# Design review: a minibinder for NADH-quinone oxidoreductase subunit E

The target is NADH-quinone oxidoreductase subunit E from a Gammaproteobacteria bacterium.

Target sequence: MSMSTSPHDFSNRELKISDKQQALRDGIAPYASQLGGLIRALHWVQHKFGYINPEHYVDIADVFNLSVAEVRGVVSFYHDFRTSPPPKHTIRICQAEACQAQGVRALTEAVEERLNTKMNSQTSDGLIELKAVYCLGLCSLGPSMEINGELIAKATVKDLERVKR

Starting binder: GGKMKREILKKLFFEIIELIEEVAKNGDDKELLEKMFEAMKRFFKLFKEFGVREEDKKEYLKKAEELAKKIKYKRAKVYLGVLYEFIKDV

Predicted starting complex, target first:
């Protein structure tokens, strides 16, 4: 927490804005006047901090002159945002129709069995998240998978060897 | 088939535009906001499932930009921005 004194200080609680809160508020302020600025700001927050911490909804709401409920609604509504820290590893398996024709169901079942985890869930140790995705840009080279941002064409369960717990 | 999917998306898009315009005129009516967000959820889902012609995408973005110039109520403009960025991003 960054402690500073200003000439208008009347409460110690008002001085205790964390470095993260201040960085967040400064980073999103330029977006407040832009069409679509809220979504762009939320993307910036997620990129900068890894996720959008619900404790910061009040800061985002204040900058955009919205209610906390409205910010929460938008974050929940928009598909790209995380509200908890990402796990150490993220595995995304394409569920698009073209990938289904190329055997992604069998891949999905094998991955779920290997990880002891269902699609759209995390392993019991919380280190690996398995997510469905639609269109990784590799539909003609399916089945396709993404591990920690690395795209894998013609994926097999053996590709999970890339994940080191 | 594809003509029907295209018409469904178009109808939903303009329904959302009308709801945003009404929010801009009448303010934050809870039922109106709920209708608007539910229409957006359905539009976003179907937009991704059906895909969109590039010409229609351009039309939707242009309409949103035109409306943004007219709206004075900041919150309605924020909601329009959510729709706009989704269409741009997808």
């Amino acid at each position: 927490m960054s402690m500073s004194t200003s000439p208008h200080d009347f409460s110690n609680r008002e001085l205790k804005i964390s470095d993260k809160q201040q960085a967040l508020r400064d980073g999103i302020a330029p977006y407040a006047s832009q069409l679509g600025g809220l979504i762009r700001a939320l993307h910036w927050v997620q990129h900068k901090f890894g996720y959008i911490n619900p404790e910061h909804y009040v800061d985002i709401a204040d900058v955009f002159n919205l209610s906390v409920a409205e910010v929460r609604g938008v974050v929940s509504f928009y598909h790209d945002f995380r509200t908890s820290p990402p796990p150490k590893h993220t595995i995304r398996i394409c569920q698009a129709e073209a990938c289904q024709a190329q055997g992604v169901r069998a891949l999905t079942e094998a991955v779920e069995e290997r990880l002891n985890t269902k699609m759209n869930s995390q392993t019991s140790d919380g280190l690996i998240e398995l997510k469905a995705v639609y269109c990784l840009g590799l539909c003609s080279l399916g089945p396709s998978m993404e591990i920690n941002g690395e795209l894998i064409a013609k994926a097999t369960v053996k590709d999970l060897e890339r994940v080191k717990r | 088939g594809g003509k029907m999917k295209r018409e469904i998306l178009k109808k939903l898009f303009f329904e959302i535009i009308e709801l945003i315009e009404e929010v801009a005129k009448n303010g934050d009516d809870k039922e109106l906001l709920e209708k608007m967000f539910e229409a957006m959820k359905r539009f976003f889902k179907l937009f991704k499932e059906f895909g969109v012609r590039e010409e229609d995408k351009k039309e939707y973005l242009k309409k949103a930009e035109e409306l943004a110039k007219k709206i004075k109520y900041k919150r309605a403009k924020v909601y329009l921005g959510v729709l706009y960025e989704f269409i741009k991003d997808v």

All structures and binding effects described here are computed, and would need experiments to confirm them.

## Helix 4 and its flanks

Step 1 changes the starting binder, the first reference, by D to E at position 28 and E to D at position 85. Predicted binding is much weaker, and both edits are dropped. Binder D28, in a loop, lies near the like charge of target E70, while E28 has no steady contact. On helix 4, binder E85 rests against target I39 and R40, whereas the shorter D85 meets G36 and I39. Losing the reach to R40 may be costly, but the edits are not tested separately.

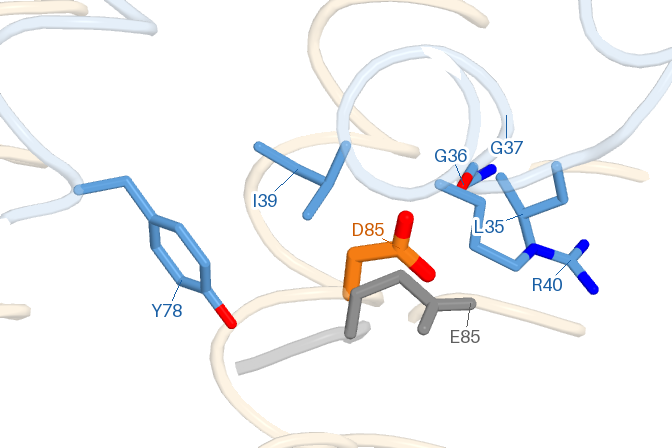
E to D at binder position 85, with the old side chain gray, the new one orange and target residues, including G36, I39 and R40, blue. These views use one predicted model apiece and draw its polar contacts as dashes; some don't hold up in repeat predictions, and the text doesn't count them.

Step 2, K to P at position 48, leaves the prediction about level. On helix 2, binder K48 only grazes target H79, while P48 lies against target Y134. Other contacts appear, including a salt bridge from binder K5 to target E97, but they bring no net gain and the reference stays.

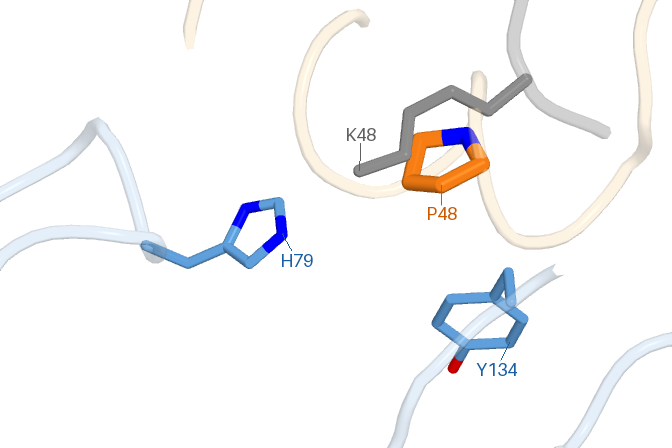
K to P at binder position 48, with target H79 and Y134.

Step 3 pairs R to N at position 75 with F to I at position 86, and underperforms in silico. On helix 4, binder R75 forms a salt bridge with target E70, hydrogen-bonds to the backbone of N65 and leans on L66. The short, neutral N75 keeps only the L66 contact. Binder I86 meets target F77 and Y78, where F86 meets Y78 and H79. The lost charge pair is a plausible cause, though either edit could contribute. Neither is kept.

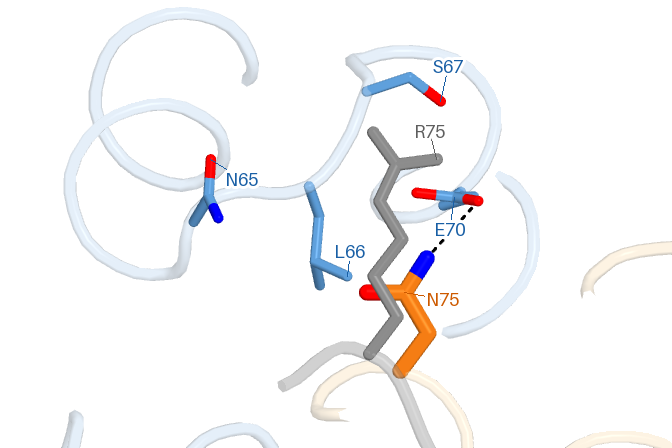
R to N at binder position 75, with target N65, L66 and E70.

Step 4 makes V to L at position 82 and Y to R at position 84, a pair that is strongly disfavored by the calculation and discarded. In the reference, binder V82 sits among target I39, V74 and F77, and binder Y84 covers target L35. The variant cannot be placed reliably, so its contacts are unknown. Crowding at 82 or a charge beside the nonpolar L35 could be responsible.

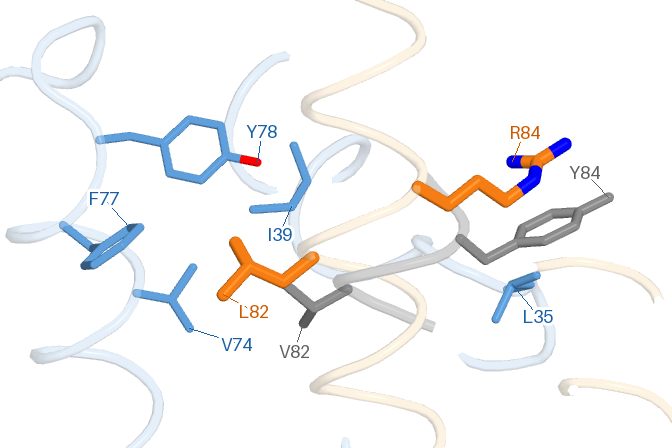
V to L at binder position 82 and Y to R at position 84, with target L35, I39, V74 and F77.

## Around target L35 and L66

In step 5, K to W at position 77 makes little difference to predicted binding and is not retained. Binder K77, on helix 4, hardly reaches target L35, while the broad W77 ring lies against Q34 and L35. Losses elsewhere, including the hydrogen bond from binder R75 to target N65, may offset this.

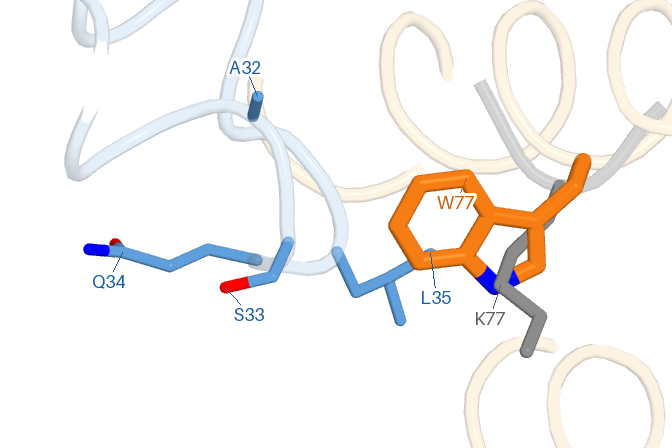
K to W at binder position 77, with target A32 through L35.

Step 6 combines R to K at position 75 with K to F at position 77. It comes out ahead in the prediction and becomes the reference. Binder K75 keeps the salt bridge to target E70 and the L66 contact, and also lies along E70, though the N65 hydrogen bond is gone. Binder F77 covers target S33, Q34 and L35, and binder L80 now reaches L35 too. Covering this loop while preserving the charge pair probably helps, but neither edit can take the credit alone.

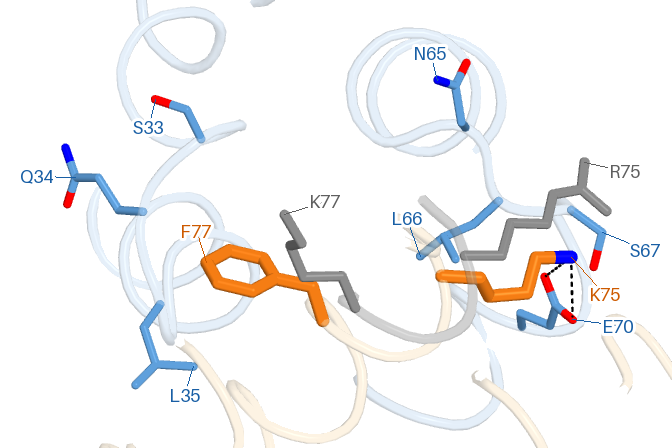
R to K at binder position 75 and K to F at position 77, with target S33, Q34, L35, L66 and E70.

## The helix 2 edge and neighboring helices

Step 7 brings F to K at position 14 and E to K at position 49, with no real change in the modelled interaction. Binder position 14, on helix 1, has no steady target contact either way. On helix 2, K49 gives up the contact E49 makes with target Y134, which suggests that it matters little. The reference stands.

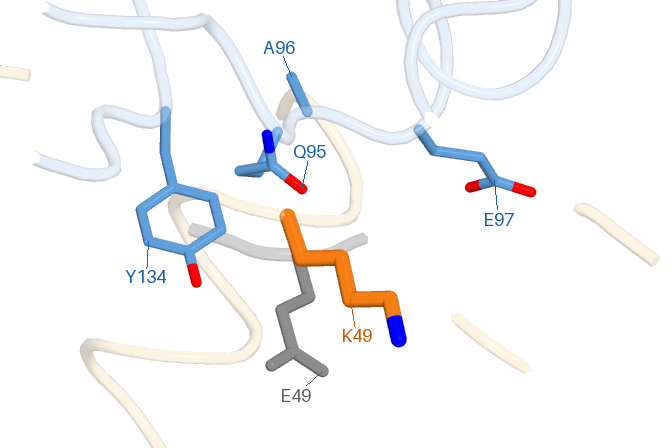
E to K at binder position 49, with target E97 and Y134.

Step 8, K to Y at position 48 with K to V at position 74, roughly ties the reference and is set aside. In this reference, binder K48 touches target H79 and Y134. Y48 keeps H79 and hydrogen-bonds to its backbone. Binder V74 loses the faint contacts of K74 around target F64, and binder L80 leaves target L35. These changes may cancel, or each may be minor.

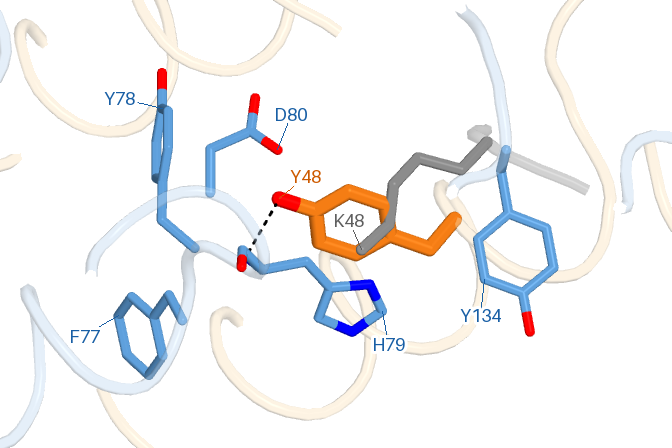
K to Y at binder position 48, with target Y78, H79 and Y134.

With E to R at position 49 and G to H at position 81, step 9 falls far behind in the prediction, and neither edit is kept. In the reference, binder E49 touches target Y134, and binder G81 on helix 4 skims target L35 and G36. No dependable bound arrangement emerges for the variant. Since step 7 tolerates a positive charge at 49, the likelier cause is a histidine ring where glycine leaves little room, although that edit is not isolated.

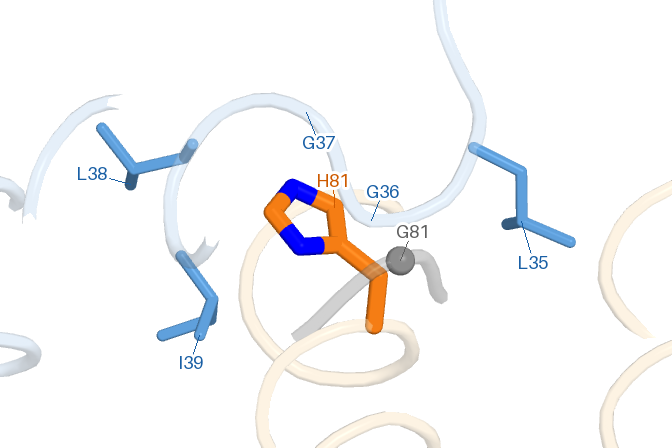
G to H at binder position 81, with target L35 through I39.

Step 10 makes F to L at position 86 and K to G at position 88. Predicted binding holds steady, and so does the reference. Binder L86 keeps target Y78 and trades H79 for F77, while G88 removes a positive charge near target R40. Because L86 has the same partners as I86, this hints that position 75 drives the loss in step 3.

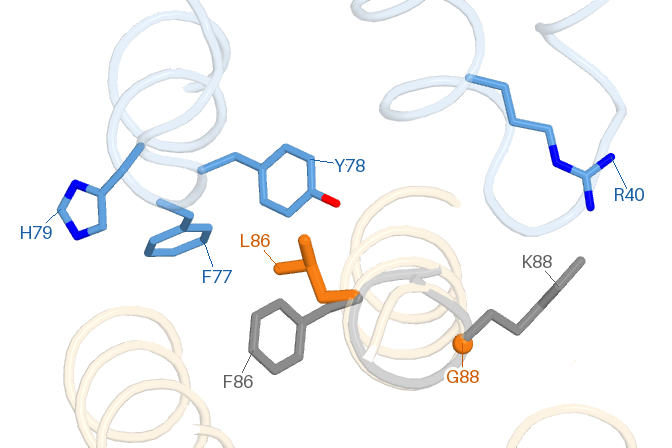
F to L at binder position 86 and K to G at position 88, with target R40, F77, Y78 and H79.

The calculation is indifferent to step 11, K to R at position 48, so lysine stays. Binder R48 loses the contacts with target H79 and Y134 and only brushes Y78, suggesting that this edge contributes little.

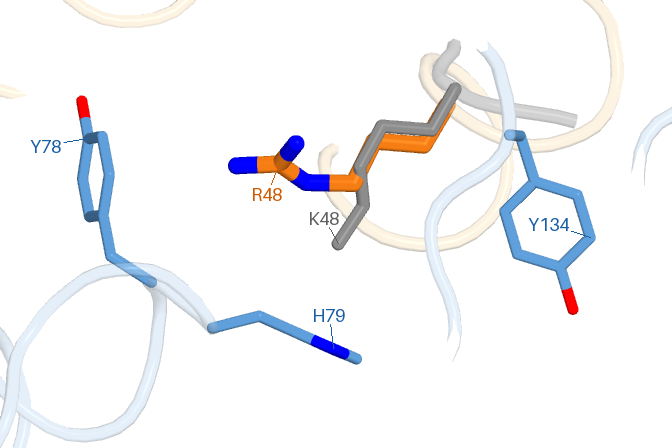
K to R at binder position 48, with target Y78, H79 and Y134.

Step 12 joins F to L at position 44 with K to N at position 48, and performs on a par with the reference in silico. On helix 2, binder L44 still presses against target F77, so an aromatic ring appears optional there. The shorter binder N48 loses target Y134 and scarcely reaches H79. Neither edit carries forward.

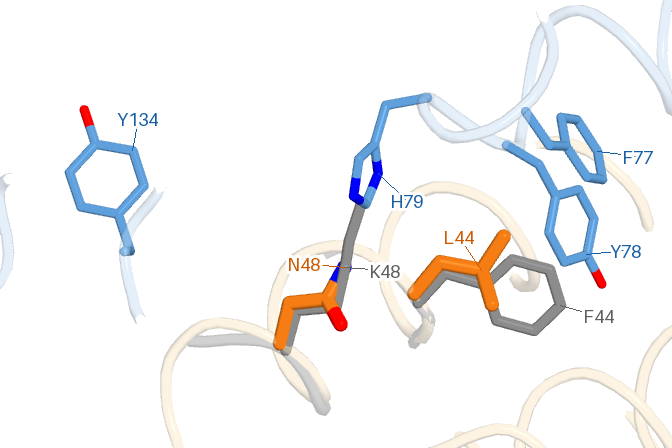
F to L at binder position 44 and K to N at position 48, with target F77, H79 and Y134.

Step 13, I to L at position 17, is neutral in the prediction and is not adopted. Neither side chain at this helix 1 position makes lasting contact with the target.

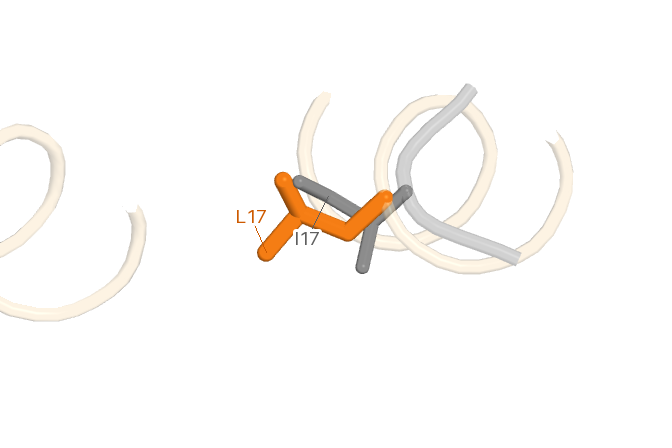
I to L at binder position 17, with no target residue close enough to draw.

## Opposite target R40, E70 and F77

In step 14, E to M at position 85 leaves predicted binding about the same, and the reference is retained. Binder E85 touches target I39 and R40 and, in this reference, forms a salt bridge with R40. M85 loses the bridge but touches both residues and G36. Alongside step 1, this suggests that reach matters more than charge, although new hydrogen bonds elsewhere may compensate.

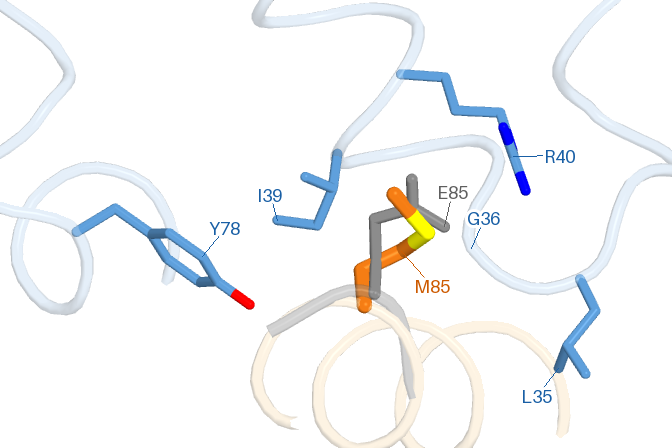
E to M at binder position 85, with target G36, I39 and R40.

Step 15 is Y to F at position 79. The modelled interaction gets stronger, making this the reference. On helix 4, binder Y79 hydrogen-bonds to target E70. Without the hydroxyl, F79 settles against L66 and E70, and binder F37 gains contact with target E70 and G73. Closer nonpolar packing seems to be worth more here than a hydrogen bond that must compete with water.

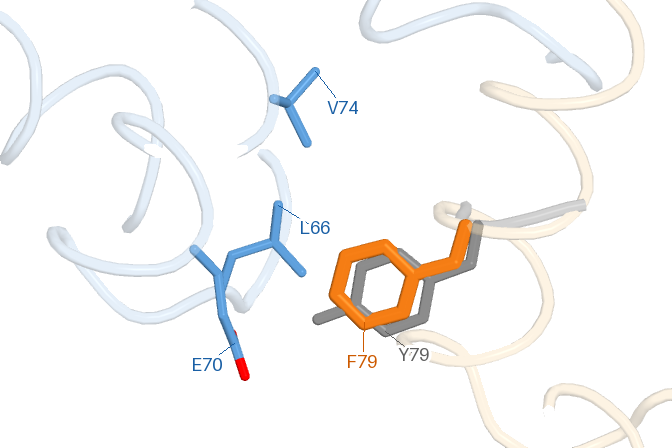
Y to F at binder position 79, with target L66, E70 and V74.

Step 16 applies K to R at position 48 to the new reference, and the prediction hardly moves. Binder K48 now has no stable target partner, and R48 only grazes target F77. The edit is not kept.

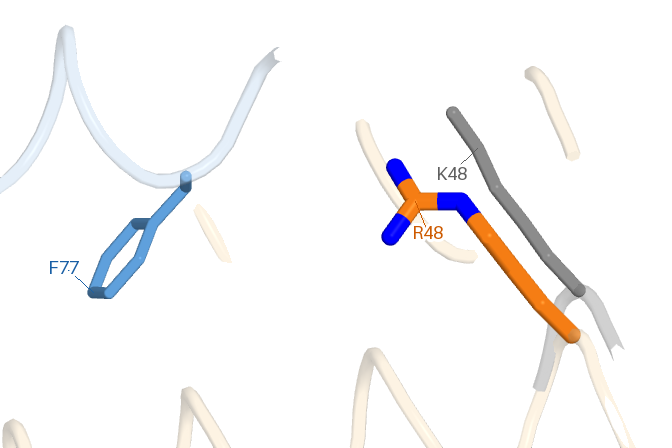
K to R at binder position 48, with target F77.

## The whole interface

The best design is that of step 15, carrying R to K at position 75, K to F at position 77 and Y to F at position 79. Its predicted binding is much stronger than that of the starting binder, and its interface is modelled with confidence.

Final binder: GGKMKREILKKLFFEIIELIEEVAKNGDDKELLEKMFEAMKRFFKLFKEFGVREEDKKEYLKKAEELAKKIKYKKAFVFLGVLYEFIKDV

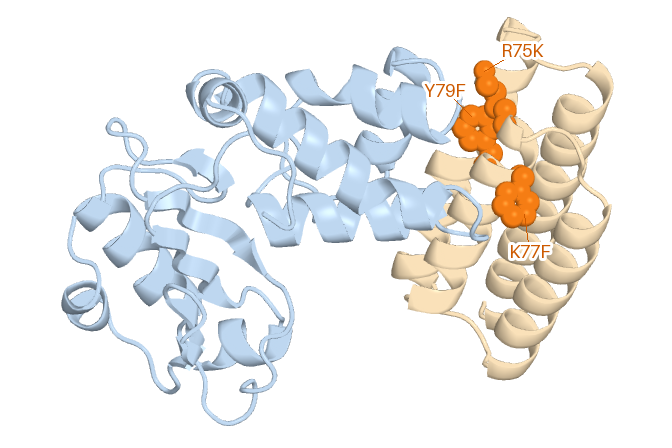
The final complex, with the target pale blue, the binder pale orange and side chains that differ from the start as orange spheres.

The predictions favor a largely nonpolar helix 4. Binder F77, L80 and Y84 gather around target L35, binder V78 and F79 meet target L66, and binder V82 fits against target I39, V74 and F77. From helix 2, binder F37, M40, K41 and F44 also surround target F77.

On the binder, the calculations favor a positive side chain at 75 to pair with target E70, best seen as lysine together with phenylalanine at 77. They prefer phenylalanine to tyrosine at 79, and accept glutamate or methionine at 85 and leucine at 44 or 86. No edit tried at 48 or 49 brings a gain. They argue against a short neutral residue at 75, added bulk at 81 or 82, arginine at 84 and a shorter side chain at 85, though each of these warnings rests on a paired edit.